# Exploring a nanobody interface with a HicB-like antitoxin

The target is a Chlamydiota protein containing a HicB-like antitoxin domain.

Target sequence: MVTKKEIQKYVDMPWSYTVEQEDGYFIVYVNELPGICTDAKTINGAMKDIKEAITAAIELYLDQGKEIPIPINKAKFRGKIAYRTSAKRHYMIAKIAHQKHKSLSKTLDALVDAGMDHTHLSAG

Starting nanobody, numbered sequentially: EVKLVESGGGLVQPGGSLRLSCAASGFTIKFYPLAWYRQTPGKQRDLVADIILPVRTNYGDSVKGRFTISRDNTKNTVYLQMNSLKPEDTAVYYCTAIFPPSGVITESDYSWGQGTQVTVSS

The two are predicted to dock like this:
């Protein structure tokens, strides 16, 4: 059974929004929850309605057992990653860095970007 | 528990009018995209009209100017007013709601009613 506290946990997450203005209305979309949008004559009204729409969607998702997308707060990511790997791979990365006259970090960036491009993911 | 039940279909003469209703239960229609589709045997479902926002409605080219989609949030019901009906409007009309996907929108994100038959005699 879905609790009010569980629903509120998701509602309070840092969702991101796109706002458009059309024909005297403000239209608000939730970027992480496709298909959720509302409109109102004022931006404050649209933002109130979108919060209600998120609540209704979360309740429906939890009732149906659907996975709920989790918004990621970019401000929490500072670029530091603790990475443990094999000695062989560490040596190979260091060798590439030396050959390219780049730092280990810059070399890893290039390799990760290339890998993301291969999987149709962007670093952005 | 999510249900969409269409009604209001029937037999009508060319030039006539019908109003279809779609009663929703198990969710609040205010917050979801709603649409009417129609299907003739052996063909894919065609979009008739959708309503996302009060100012944003879209219509199929063949029904534009003749059909009007609307909703009543207090009755949790969406409507299709069909005027100037033509024999080519004969089809099963389906109401649908699109639930927010956790990823890419797929066919499983649509909830469909059972449909209501509209027949326009020629």
């Amino acid at each position: 059974m879905v609790t009010k506290k569980e629903i509120q946990k998701y509602v309070d997450m840092p969702w991101s929004y796109t706002v458009e203005q059309e024909d005297g209305y403000f239209i608000v979309y939730v970027n992480e929850l496709p298909g959720i949008c509302t409109d109102a004559k004022t931006i404050n009204g649209a933002m109130k309605d979108i919060k209600e729409a998120i609540t209704a969607a979360i309740e429906l998702y939890l009732d149906q057992g659907k996975e709920i997308p989790i918004p990621i707060n970019k401000a929490k990511f500072r670029g530091k990653i603790a990475y443990r790997t094999s000695a062989k791979r560490h040596y190979m990365i260091a060798k590439i860095a030396h050959q390219k006259h780049k730092s280990l970090s810059k070399t890893l960036d290039a390799l990760v970007d290339a890998g993301m491009d291969h999987t149709h993911l962007s670093a952005g | 528990e999510v249900k969409l039940v269409e009604s209001g279909g029937g037999l009508v003469q060319p030039g006539g009018s019908l109003r279809l209703s779609c009663a929703a239960s198990g969710f609040t229609i205010k917050f979801y995209p709603l649409a009417w589709y129609r299907q003739t045997p052996g063909k894919q479902r065609d979009l008739v009209a959708d309503i996302i926002l009060p100012v944003r409605t879209n219509y199929g080219d063949s029904v534009k100017g003749r059909f009007t989609i609307s909703r009543d949030n207090t009755k949790n019901t969406v409507y299709l007013q069909m005027n100037s009906l033509k024999p080519e409007d004969t089809a099963v009309y389906y109401c649908t709601a699109i639930f927010p996907p956790s990823g890419v929108i797929t066919e499983s994100d649509y909830s469909w009613g059972q449909g209501t038959q509209v027949t326009v005699s020629s």

Every structure and outcome here is a computed prediction of the interface, not a laboratory measurement.

## T57I

What does T57I do in the binder's CDR2?

Prediction: It is tolerated, and the starting design remains the reference against which candidates are compared. Neither threonine nor isoleucine steadily touches the target.

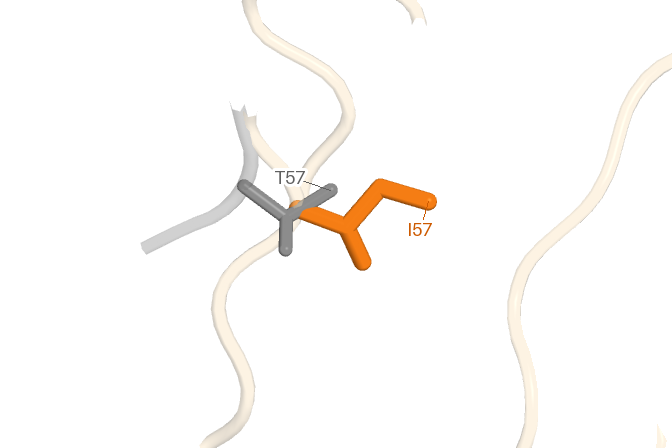
T57I, with the old side chain gray and the new orange; target residues, blue in other close-ups, are too distant to draw. In every panel, a dashed line is a polar contact in that particular model; the description keeps to bonds found in a majority of the models.

## P33H

How does P33H fare in CDR1?

Prediction: The modelled interaction gets weaker, so the reference stands. Proline has no steady target contact and the candidate cannot be reliably placed, leaving the cause unclear.

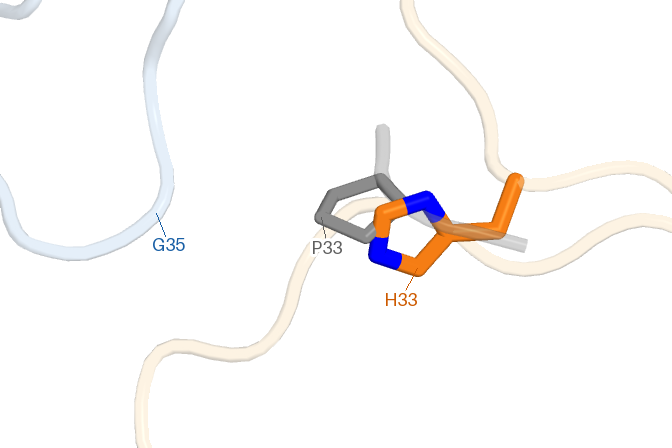
P33H beside target G35.

## F31Y, Y32F, P101T and S102T

What happens when F31Y and Y32F in CDR1 join P101T and S102T in CDR3?

Prediction: The modelled interaction gets stronger, making this candidate the reference. Binder Y31 still rests against target E52 and A53, adding A56 and a hydrogen bond to E52. Binder F32 extends beyond target L60 to I36, A57 and Y61, a hydrophobic patch that plausibly suits a ring without a hydroxyl.

Binder T101 trades a backbone hydrogen bond to target Y61 for packing against Y61 and K66, while position 102 leaves target P69. No replacement can be credited alone.

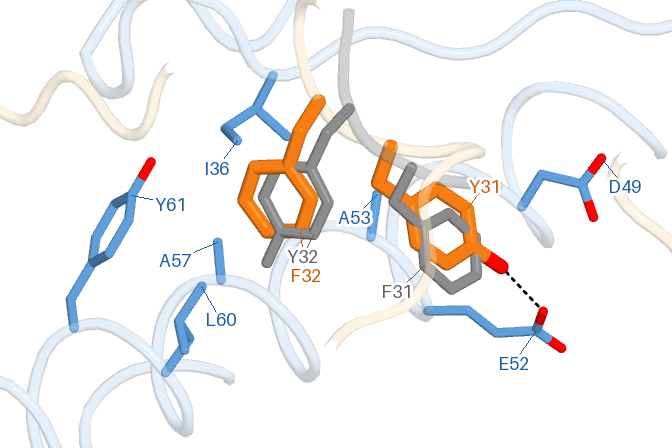
F31Y and Y32F with target I36, E52, A53, A57, L60 and Y61.

## I52R and P100R

What follows from two arginines, I52R in CDR2 and P100R in CDR3?

Prediction: The pair is advantageous and enters the reference. Where isoleucine grazed target C37, binder R52 rests against it and donates a hydrogen bond to the target's P34 backbone. Binder R100 keeps proline's contacts with target P34 and Y61. The added bond may help, though the replacements are not separated here.

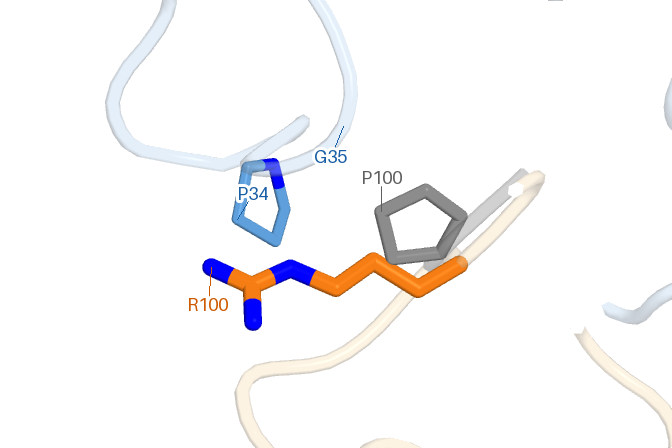
P100R near target P34 and G35, with the old binder overlaid on the new pose.

## Y31K and R100W

How does the interface respond to Y31K in CDR1 with R100W in CDR3?

Prediction: The pair is severely damaging and is dropped. No reliable pose emerges. Losing the binder's ring against target E52, A53 and A56 could matter, as could tryptophan's bulk near target P34.

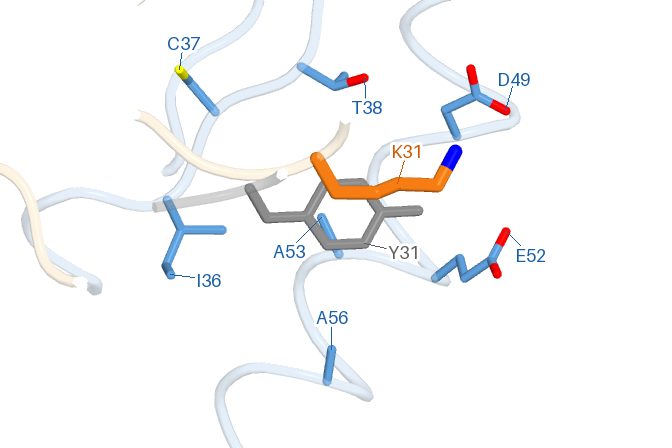
Y31K with target C37, D49, E52, A53 and A56.

## L53S

What does shrinking a CDR2 side chain through L53S do?

Prediction: The modelled interaction gets stronger, and the reference adopts S53. Leucine touched target I27, C37, T38 and D39, whereas serine keeps only D39. However, binder Y31 gains a backbone-to-backbone hydrogen bond with target C37, and binder P54 and V55 gain target Y25 and I27, respectively. A smaller residue probably lets both loops settle closer.

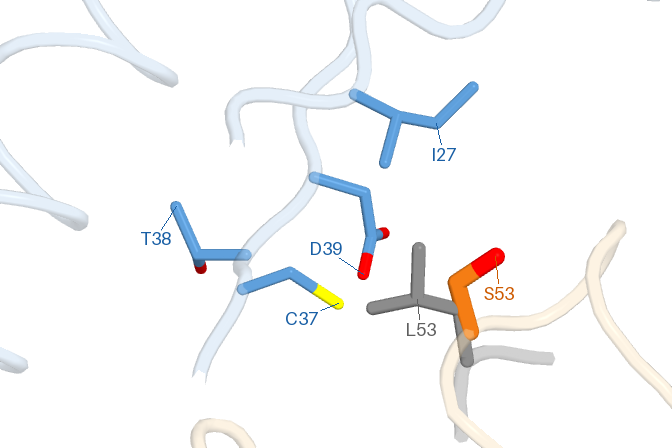
L53S with target I27, C37, T38 and D39.

## F32Y and T102P

How does F32Y in CDR1 fare alongside T102P in CDR3?

Prediction: The modelled interaction gets much weaker, and neither is kept. Binder Y32 retains target I36 and Y61 but loses A57 and L60, while binder P102 meets target P34 and P69. The hydroxyl may suit the hydrophobic patch poorly, or proline may constrain CDR3.

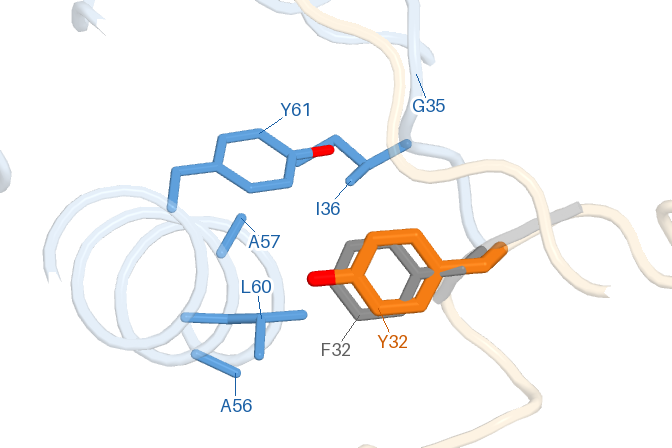
F32Y with target I36, A57, L60 and Y61.

## Y31F and R52I

What if Y31F and R52I restore the starting residues in CDR1 and CDR2?

Prediction: Together they are damaging, so the reference holds. Packing largely survives, but binder position 31 loses its hydrogen bond to target E52, and position 52 its bond to the target's P34 backbone. One or both polar groups therefore seem useful.

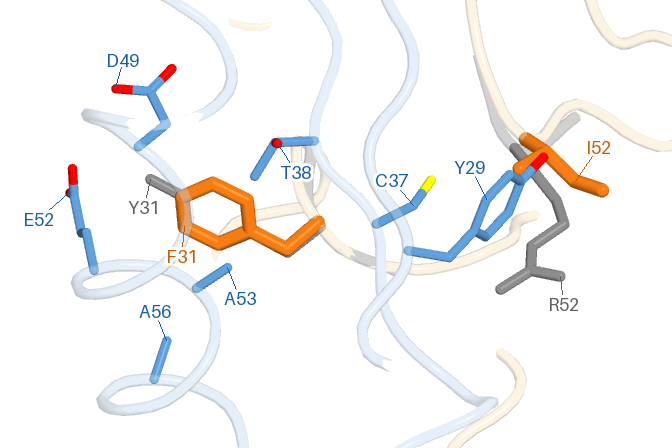
Y31F and R52I with target C37, T38, E52, A53 and A56.

## T102S

Does removing a CDR3 methyl group through T102S matter?

Prediction: The modelled interaction is about unchanged, and the reference keeps threonine. Either residue only brushes target P34, suggesting that the methyl contributes little.

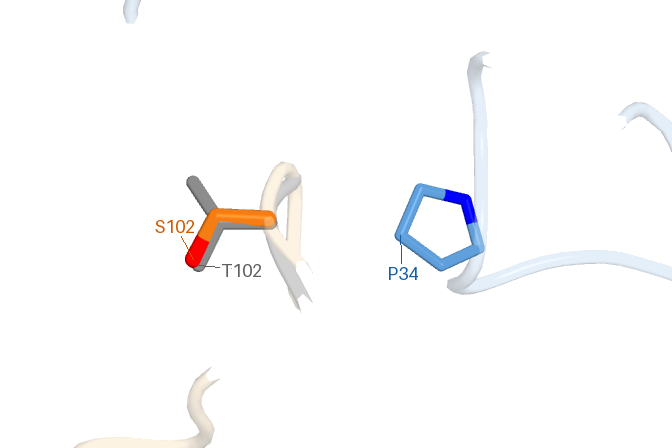
T102S beside target P34.

## Y31W, T101F, T102Q and G103V

What comes of larger side chains, with Y31W in CDR1 and T101F, T102Q and G103V in CDR3?

Prediction: The combination is highly damaging and is discarded. Binder W31 lacks tyrosine's hydrogen bonds to target C37 and E52, and binder K30 loses its salt bridge to target D49. Binder F101 reaches target L60 and Q64 but gives up E67 and P69, while binder positions 102 and 103 remain peripheral. Added bulk may displace the loops, though the blame cannot be apportioned.

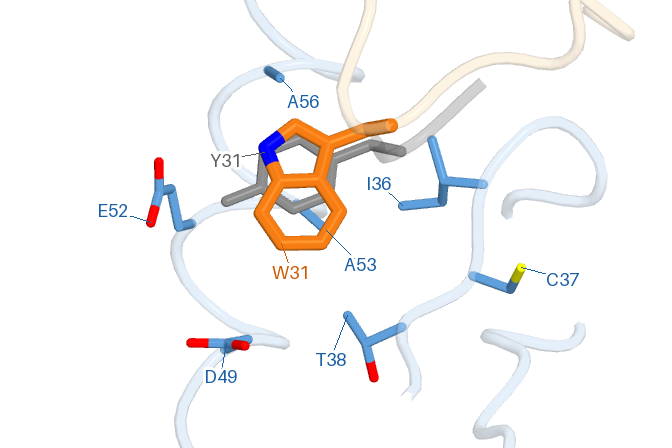
Y31W with target C37, T38, D49, E52, A53 and A56.

## S53R

How does S53R fare in CDR2, near the target's acidic D39?

Prediction: The modelled interaction gets far weaker, so serine stays. Serine rested against target D39, but arginine only skims it and C37, forming no salt bridge. The hydrogen bonds from binder Y31 to target C37 and binder R52 to target P34 disappear. With leucine also trailing serine, space appears limited here.

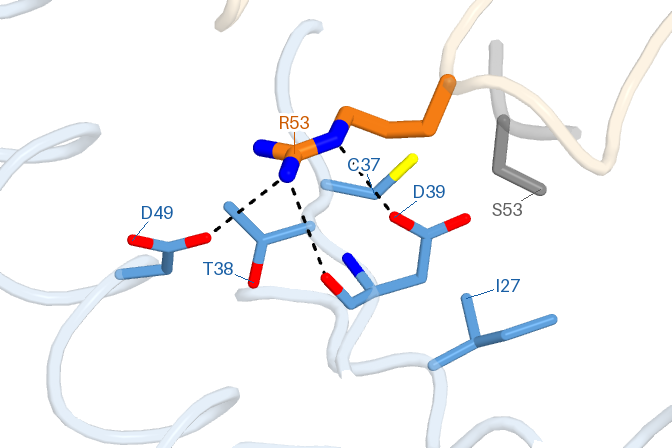
S53R with target I27, C37, T38, D39 and D49.

## S108W

What is the effect of S108W in CDR3?

Prediction: It is very damaging and is not retained. Serine grazed target K66, and tryptophan merely grazes G35. Meanwhile, binder F32 loses target Y61, and binder R52 loses its bond to target P34. The large ring may disturb the fit indirectly.

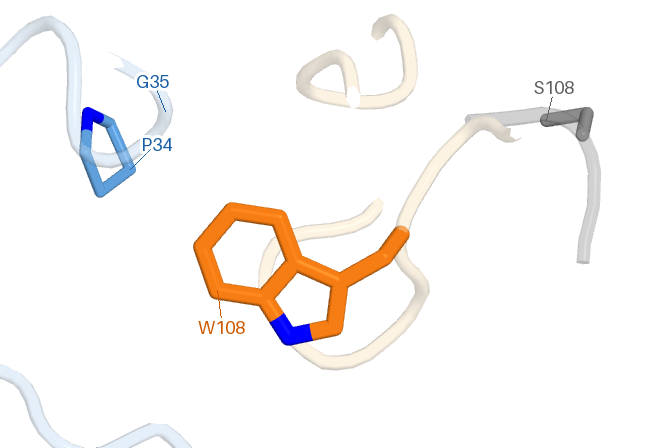
S108W near target P34 and G35, with the old binder overlaid on the new pose.

## R100P

What happens when R100P alone returns proline to CDR3?

Prediction: The modelled interaction gets weaker, so arginine remains. In the current reference, binder R100 donates a hydrogen bond to the target's P34 backbone. Proline preserves the packing against target P34 and G35 and the backbone bond to Y61, but cannot act as a donor, which may contribute to the decline.

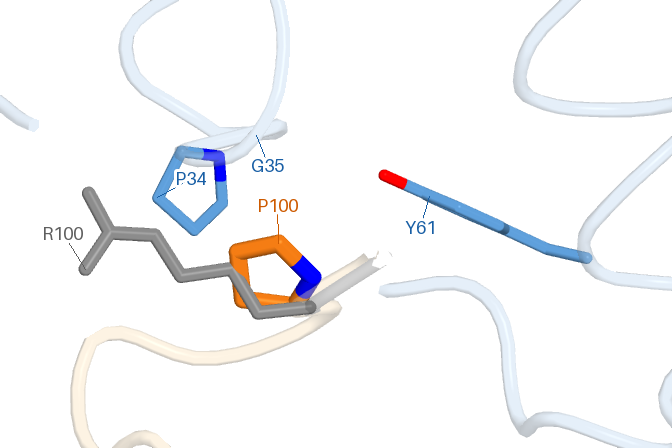
R100P with target P34, G35 and Y61.

## T101V

What does exchanging a CDR3 hydroxyl for a methyl through T101V do?

Prediction: The replacement is tolerated, with the reference unchanged. Similarly shaped, valine still lies against target Y61, K66 and P69, but loses the hydrogen bond to the E67 backbone. Shape seems more important here than that bond.

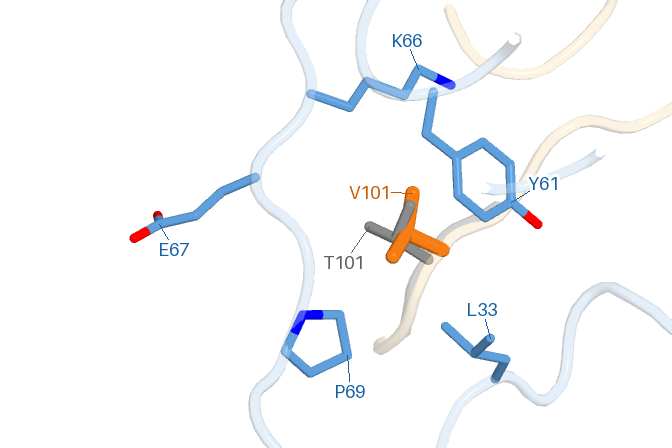
T101V with target Y61, K66, E67 and P69.

## P33E

How does a negative charge in CDR1, through P33E, fare?

Prediction: It is advantageous, and this candidate becomes the reference. Glutamate, like proline, hardly reaches target G35, and binder R100 actually loses its contacts with target P34. The contacts explain neither the gain nor the contrast with histidine in the starting design.

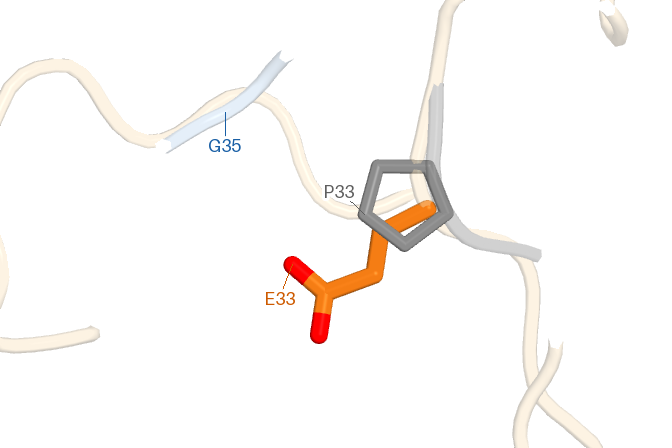
P33E beside target G35.

## I29V, R52L, T57I and I98V

What results from I29V in CDR1, R52L and T57I in CDR2, and I98V in CDR3?

Prediction: The modelled interaction gets much weaker, and the reference stands. Binder L52 still touches target C37 but lacks arginine's hydrogen bonds to the P34 and I36 backbone. The other positions make no steady target contact before or after. R52L is thus the likeliest cause, although the other replacements could reshape the loops.

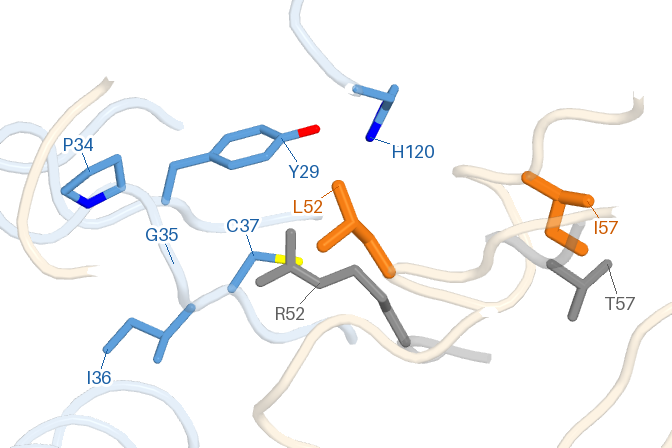
R52L and T57I with target Y29, P34, G35, I36 and C37.

## What this target wants from a binder

The best design is the P33E candidate, whose modelled interaction is far stronger than the starting nanobody's. It carries F31Y, Y32F, P33E, I52R, L53S, P100R, P101T and S102T.

Final sequence: EVKLVESGGGLVQPGGSLRLSCAASGFTIKYFELAWYRQTPGKQRDLVADIRSPVRTNYGDSVKGRFTISRDNTKNTVYLQMNSLKPEDTAVYYCTAIFRTTGVITESDYSWGQGTQVTVSS

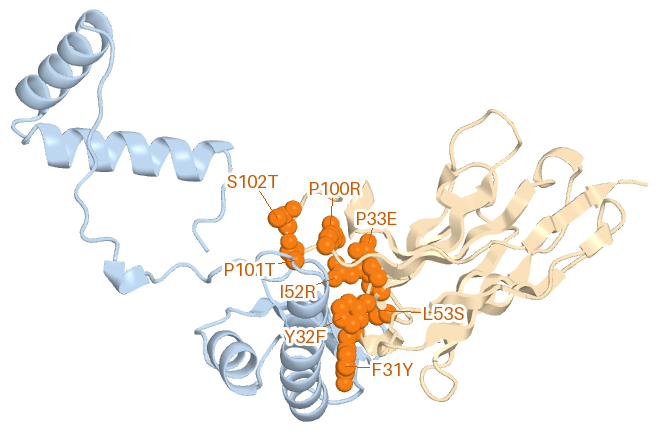
The final complex, with the target pale blue, the binder pale orange and side chains that differ from the start as orange spheres.

In CDR1, the predictions favor tyrosine at 31, hydrogen bonding to target E52 and C37, and phenylalanine at 32, against target I36, A57, L60 and Y61. In CDR2, they favor arginine at 52, bonding to the target backbone. These preferences all rest on combined replacements. Single replacements support a small serine at 53, arginine at 100 and glutamate at 33, while threonine or valine suits 101.

Around these positions, binder K30, R56 and framework R71 pair with target D49, E20/E22 and D39, respectively, and binder D109 pairs with target K66. Binder P54, V55 and F99 add nonpolar packing. None of these residues is varied here.

The predictions argue against bulk at binder position 53, tryptophan at 108, histidine at 33 and proline at 100. They also disfavor combinations that replace Y31, add a hydroxyl to F32 or make position 52 purely hydrophobic.